A glycine flanked by two leucines marked one strand of the binding site on the target, the chemotaxis protein CheW from Legionella. A 93-residue minibinder was varied against this largely strand-built surface. All structures and effects on binding came from a prediction model, and none from laboratory measurement.

Target sequence: MLPKNLTVLHFLLHDTQVCMDLRYIEKILPLPMLEIVPSCPVYFAGLMNLKNKCIPVLDLAICTGLTRNEEYPINIPILLCSDKTHQIGFIVDKVLGLSTIDEKQIEIQEELTSNNSPFLGAVTLETGVSLLLNINWVFALKLTQEISQLSTNHE

Starting binder sequence: GLTREDFEEIYERLKEVVEEAGQEFEEFDEDKVFIYDDDSEDILFLLIMIDKSLLSEEEILDFIEWLKENFPAFRKFEFYVNDDDYLIYLKKQ

Co-folded model of the target and the binder:
């Protein structure tokens, strides 16, 4: 359920403007050197070491169905995100800023909220449209669950 | 608007404030301090992330007042706090 007023961070995935609930964002960082893990899905960019924690870094554009044909630019931003149980770094192409939106600015679109779409809806701004990311869908990606299980493997 | 010189002035002031608070400040420690801008010649917004271990709430509020006094081209100043960091958002419009 979306709150009556929501503060979101806007960013680009290629040429597509997307936004995310600021409450999930712990930190914004430049891309550090990543440890590459073989045989991982293409959206898995690698692992970063932050404060002695090994954090998976995902290419959010690829997660949402886009492609990437070039190496990452130096200092491309990472959104370090958390959902109370997982920490994941998300590579985004550019940060655009914050805005506070109310629920009337959010339009749930069936084409965007299908089972195959990571988006909850669209936000209309004076400057254009920003797609509201379903962060729980992204945290539920199979790789992040498998990596988390390996690091907490116990019984 | 803000220039690259203004960005550097903001960064140096933050370094001074952190050092006056008794903390070590290193330019390349982005998990402690990170300033993101829109990468334009005329800076339209800044996001400033500061680890809470570096400054008390009173010290960060004093820094925000300094920003307001020295950079009146920014019309909006928003301040957010999460478990580990302060986030300052400055925007021209």
């Amino acid at each position: 359920m979306l709150p009556k007023n929501l503060t979101v961070l806007h960013f680009l995935l290629h040429d597509t403007q997307v936004c995310m609930d600021l409450r999930y964002i712990e930190k914004i960082l430049p891309l550090p050197m990543l440890e590459i893990v073989p045989s991982c899905p293409v959206y898995f960019a690698g692992l970063m070491n932050l404060k002695n924690k090994c954090i998976p870094v995902l290419d959010l554009a690829i997660c949402t169905g886009l492609t990437r044909n070039e190496e990452y630019p130096i200092n491309i931003p990472i959104l370090l995100c958390s959902d109370k149980t997982h920490q994941i770094g998300f590579i985004v192409d550019k940060v655009l800023g914050l805005s506070t939106i109310d629920e009337k600015q959010i339009e749930i679109q069936e084409e965007l909220t299908s089972n195959n779409s990571p988006f909850l809806g669209a936000v209309t701004l004076e400057t254009g449209v920003s797609l509201l990311l379903n962060i729980n869908w992204v945290f539920a990606l199979k790789l992040t669950q498998e990596i988390s299980q390996l690091s907490t493997n116990h019984e | 608007g803000l220039t690259r010189e203004d960005f550097e002035e903001i960064y140096e002031r933050l370094k001074e404030v952190v050092e006056e608070a008794g903390q070590e400040f290193e330019e390349f420690d982005e998990d402690k301090v990170f300033i993101y801008d829109d990468d334009s010649e005329d800076i339209l917004f800044l996001l400033i992330m500061i680890d809470k271990s570096l400054l008390s709430e009173e010290e960060i509020l004093d820094f925000i007042e300094w920003l307001k006094e020295n950079f009146p081209a920014f019309r909006k100043f928003e301040f957010y706090v999460n478990d580990d960091d302060y986030l300052i958002y400055l925007k021209k419009q």

Each candidate was made from, and compared with, the parent sequence, meaning the best design up to that point. Residues belong to the binder unless labelled CheW.

The predicted affinity conferred by Y36F, Y80I and Y89V fell far below that of the parent sequence, and no reliable binding pose emerged. These strand tyrosines had covered nonpolar target surface, with Y36 hydrogen bonded to the backbone of CheW V95 and Y89 to that of CheW L98. Losing their hydroxyls and some bulk may have mattered, but no replacement was isolated.

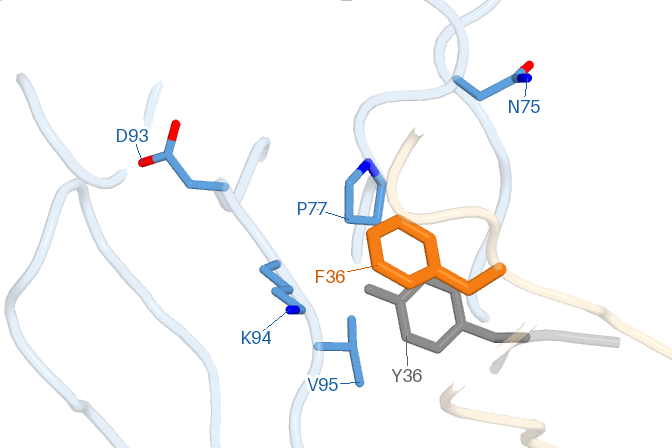
Y36F near CheW P77 and V95, with the old side chain gray, the new one orange and target residues blue. Here and below, any dashes link polar atoms that lie close in one sampled model; only those that persist from model to model count as bonds in the text.

Against the target, the L54G, Y80R and N82T variant was predicted to perform far worse than the parent sequence. Loop residue L54 had lacked steady target contact, whereas Y80 had rested on CheW T7, L22 and L98, and loop residue N82 had bonded to the CheW E26 backbone. The new complex was too uncertain to apportion the loss.

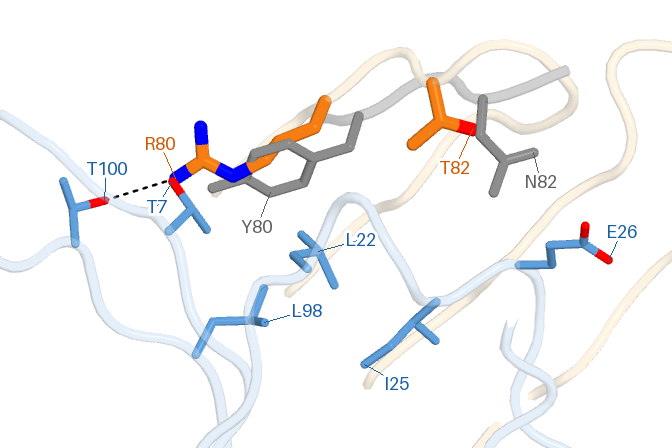
Y80R and N82T near CheW T7, L22, I25 and E26.

With E30R, predicted affinity improved over the parent sequence, and the replacement was carried forward. Both glutamate and arginine at this loop position lay against CheW P30, so the contacts did not explain the gain.

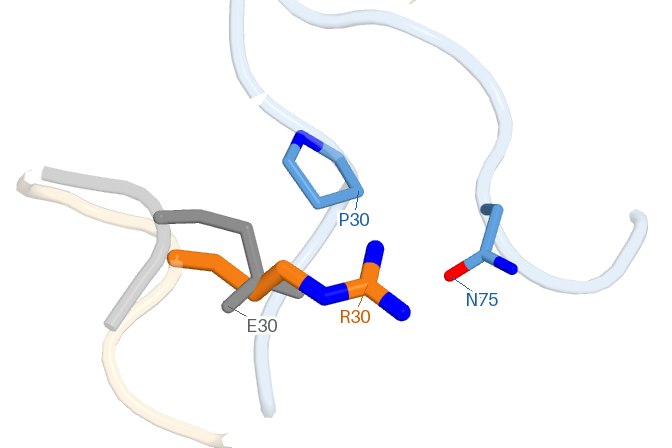
E30R near CheW P30 and N75.

The computed affinity conferred by R30K, L47R and Y89N trailed that of the parent sequence by a wide margin, with no dependable pose. Strand residues L47 and Y89 had both covered CheW L98, which plausibly made a poor partner for charged or small polar side chains, although the individual effects were unresolved.

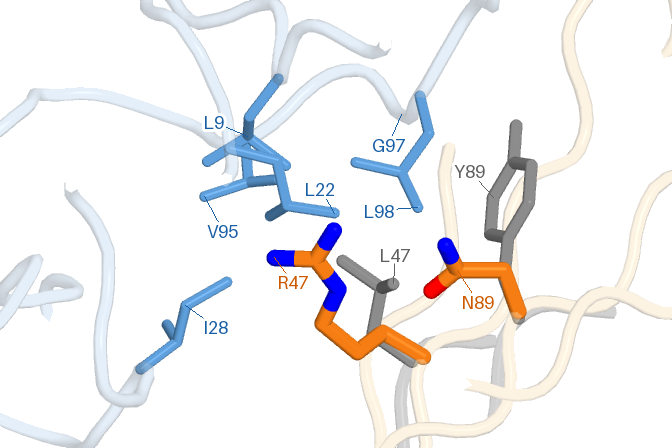
L47R and Y89N overlaid on the earlier design's pose, near CheW V95, G97 and L98.

The M49I variant performed far worse than the parent sequence in the model, which could not place it confidently. The strand methionine had lain along CheW K27 and I28. Isoleucine is also hydrophobic, so its shorter reach or its branching near the backbone was the likelier problem.

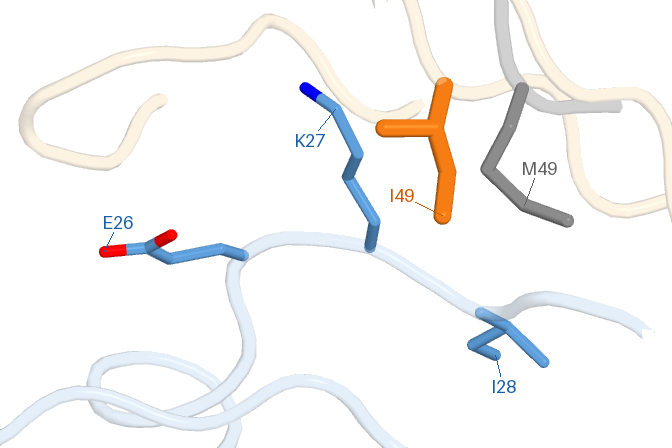
M49I near CheW E26, K27 and I28.

With Y36W, predicted affinity was greatly diminished. Tryptophan kept contact with CheW P77 and V95 and also reached CheW I28 and P30, but the hydrogen bond to the CheW V95 backbone disappeared. Broader packing apparently did not replace that bond.

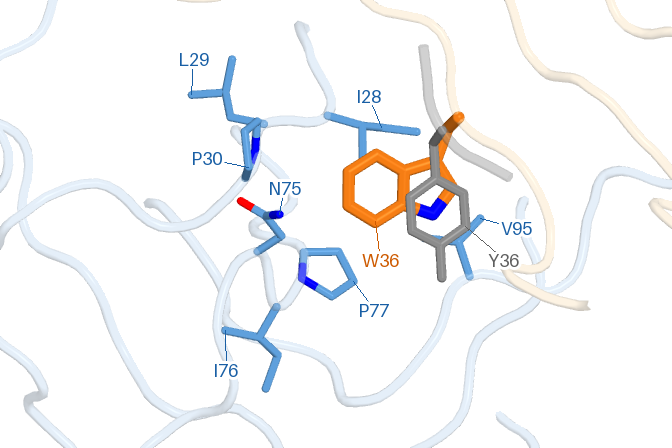
Y36W near CheW I28, P30, P77 and V95.

The expected affinity conferred by Y80R alone trailed that of the parent sequence. Arginine still met CheW T7 and L22 but left CheW L98, while L87 lost contact with CheW L22. A flexible, charged side chain may have suited this mostly nonpolar patch less well than a ring.

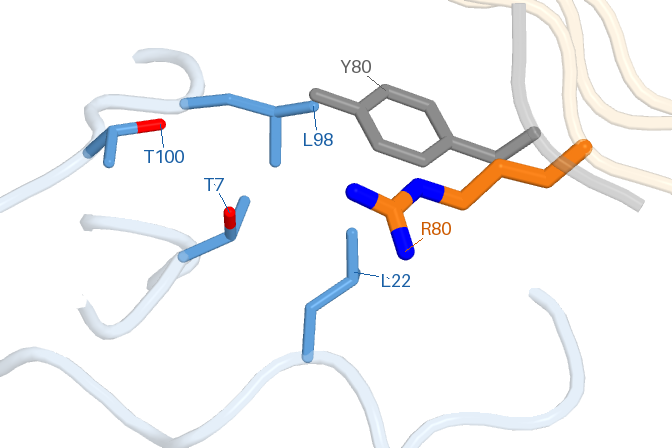
Y80R near CheW T7, L22 and L98.

The M49F variant was predicted to perform better and became the parent sequence. Phenylalanine touched the same residues as methionine, CheW K27 and I28. Its flat ring probably covered the lysine's aliphatic stem and the neighbouring surface more fully, with a reach that isoleucine had lacked.

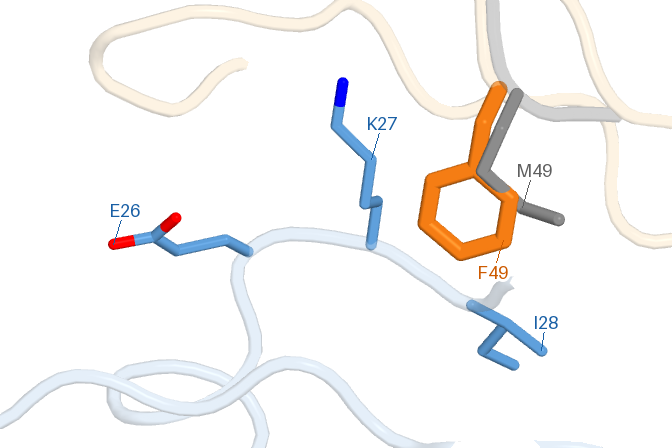
M49F near CheW E26, K27 and I28.

With F45Y, D51E and Y89Q, modelled affinity dropped sharply, despite new polar contacts. On the binder's strands, Y45 bonded to the backbone of CheW V95 and L96, E51 added a salt bridge with CheW K27 to the one with CheW K51, and Q89 retained the bond to CheW L98. However, positions 45 and 89 both left CheW G97, Y80 left CheW L22, and N82 lost its bond to CheW E26. Close packing may have been worth more than the added bonds.

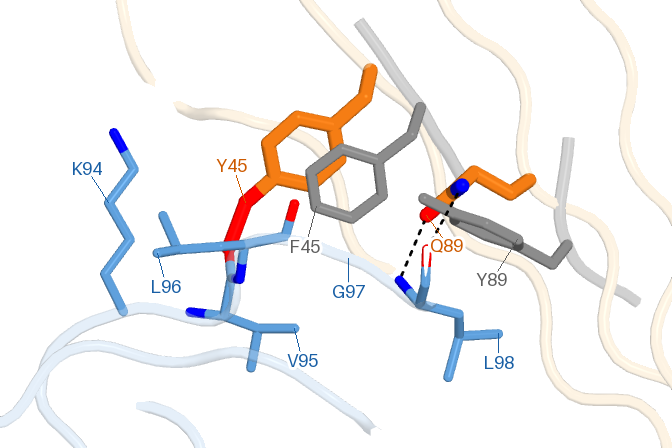
F45Y and Y89Q near CheW V95, L96, G97 and L98.

The predicted affinity conferred by D39P was far below that of the parent sequence, and the pose was uncertain. This loop aspartate had no steady target contact, so the interface offered no explanation. Proline may have distorted the loop between the strands carrying Y36 and F45.

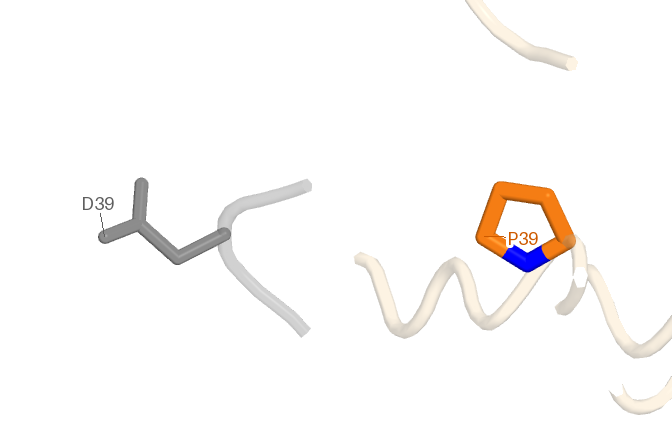
D39P overlaid on the earlier design's pose, with no target residue close enough to be drawn.

The D31L, F49I and Y80T variant was computed to perform far worse than the parent sequence, without a trustworthy pose. Loop residue D31 had formed a backbone hydrogen bond with CheW K27 and touched CheW L50, and the other replacements removed aromatic rings from the interface. Isoleucine at position 49 had already fared badly alone and might have sufficed here.

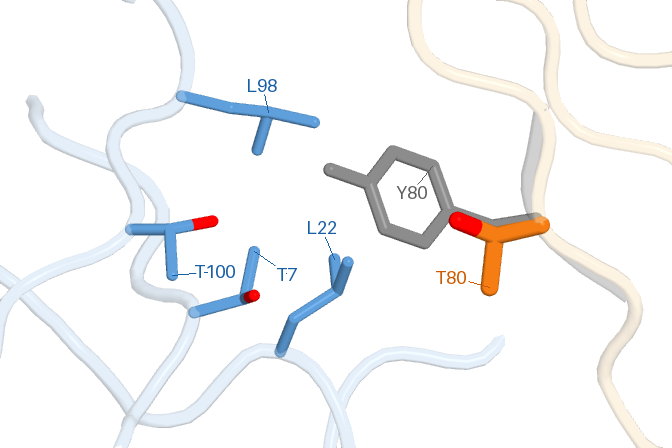
Y80T overlaid on the earlier design's pose, near CheW T7, L22 and L98.

With Y36K, predicted affinity fell steeply and no convincing complex formed. Lysine can donate hydrogen bonds, but it offered a flexible, charged chain where a ring had rested on CheW P77 and V95, probably a poor exchange.

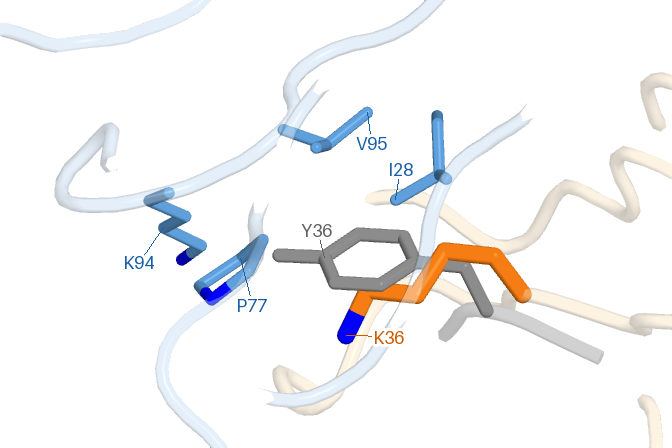
Y36K near CheW I28, P77 and V95.

The modelled affinity conferred by R30I, F34L and N82T lagged far behind that of the parent sequence. Positions 30 and 34 both lost CheW P30, with strand residue L34 only grazing CheW I28 and L29. T82 gave up the bond to CheW E26, and Y36 separated from CheW P77. These smaller side chains seemed collectively to loosen the interface.

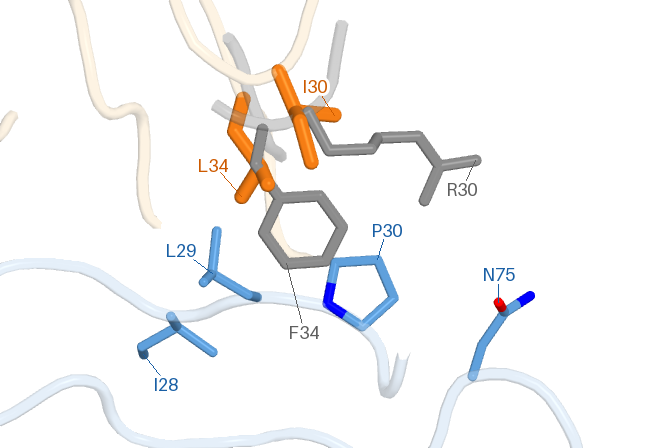
F34L and R30I near CheW I28, L29 and P30.

The R30E, Y80H and D85N variant was predicted to perform better and became the parent sequence. The restored E30 merely brushed CheW P30, and H80 kept only CheW L22 among the tyrosine's partners. Strand residue N85 exchanged a salt bridge with CheW K27 for packing against that lysine and a hydrogen bond to the CheW E26 backbone. That bond, or less negative charge near this glutamate, may have helped, but no replacement could be credited alone.

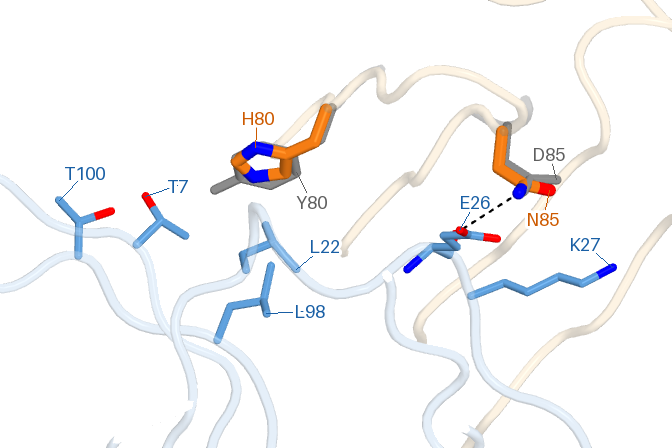
Y80H and D85N near CheW L22, E26 and K27.

With F34M, predicted affinity was essentially retained, and the parent sequence was kept. Methionine lay against CheW I28 and P30 as phenylalanine had, suggesting that a sufficiently long hydrophobic side chain could substitute for the ring.

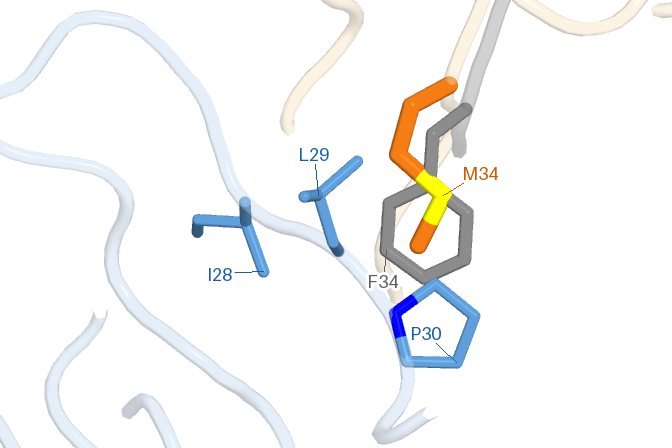
F34M near CheW I28, L29 and P30.

The computed affinity conferred by F45I fell well short of that of the parent sequence, a large loss. Phenylalanine had covered CheW L96 and G97, whereas isoleucine scarcely reached CheW V95 and L96. The salt bridge from D51 to CheW K51 and the bond from N82 to CheW E26 also vanished. Glycine leaves its backbone exposed, and the phenyl ring probably filled that space and steadied the pose.

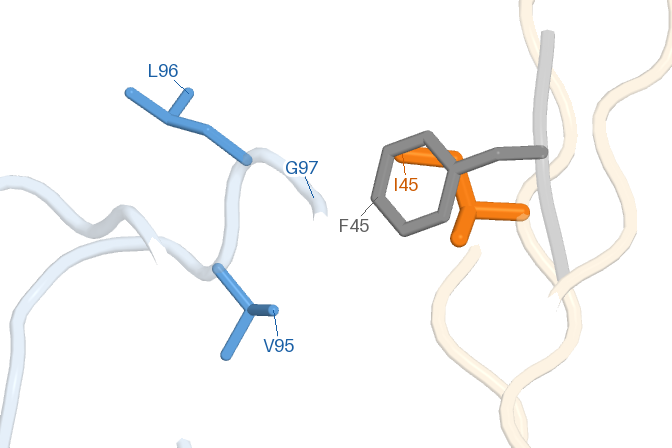
F45I near CheW V95, L96 and G97.

The Y36R variant was predicted to perform far worse than the parent sequence. Arginine preserved contact with CheW P77 and V95 but, like tryptophan, lacked the backbone hydrogen bond, again suggesting that packing alone was insufficient here.

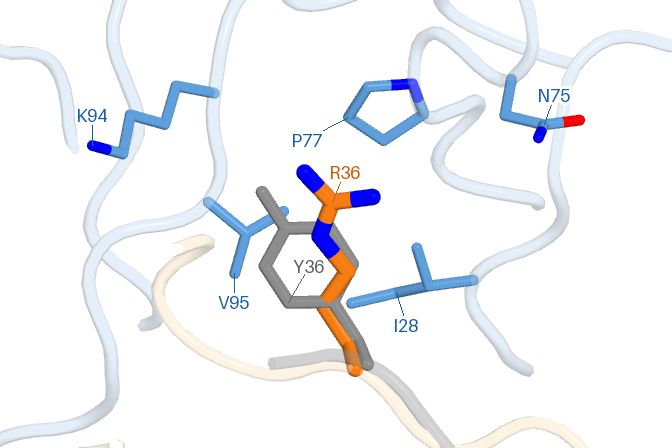
Y36R near CheW I28, P77 and V95.

The best design overall carried M49F, Y80H and D85N, with position 30 returned to glutamate. It was predicted to bind far better than the starting design, through a confidently modelled interface.

Final binder sequence: GLTREDFEEIYERLKEVVEEAGQEFEEFDEDKVFIYDDDSEDILFLLIFIDKSLLSEEEILDFIEWLKENFPAFRKFEFHVNDDNYLIYLKKQ

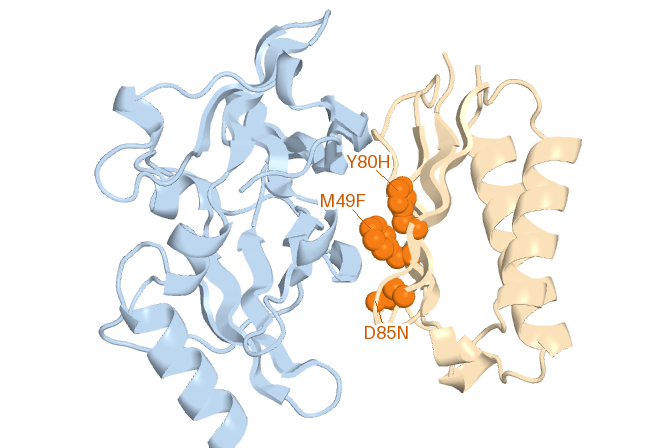
The final complex, with the target pale blue, the binder pale orange and side chains that differ from the start as orange spheres.

Overall, the predictions favored a sheet of aromatic and hydrophobic side chains, supported by hydrogen bonds to the CheW backbone. They favored tyrosine at position 36, to cover CheW P77 and bond to CheW V95, and phenylalanine at both position 45, over CheW L96 and G97, and position 49, against CheW K27 and I28. Position 34 accepted phenylalanine or methionine beside CheW P30. L47 and Y89 on CheW L98, H80 on CheW L22, and N82 and N85 at the CheW E26 backbone also belonged to the preferred design, although their separate contributions were not established. The predictions disfavored isoleucine at 45 or 49, tryptophan, lysine or arginine at 36, arginine at 80 and proline at 39.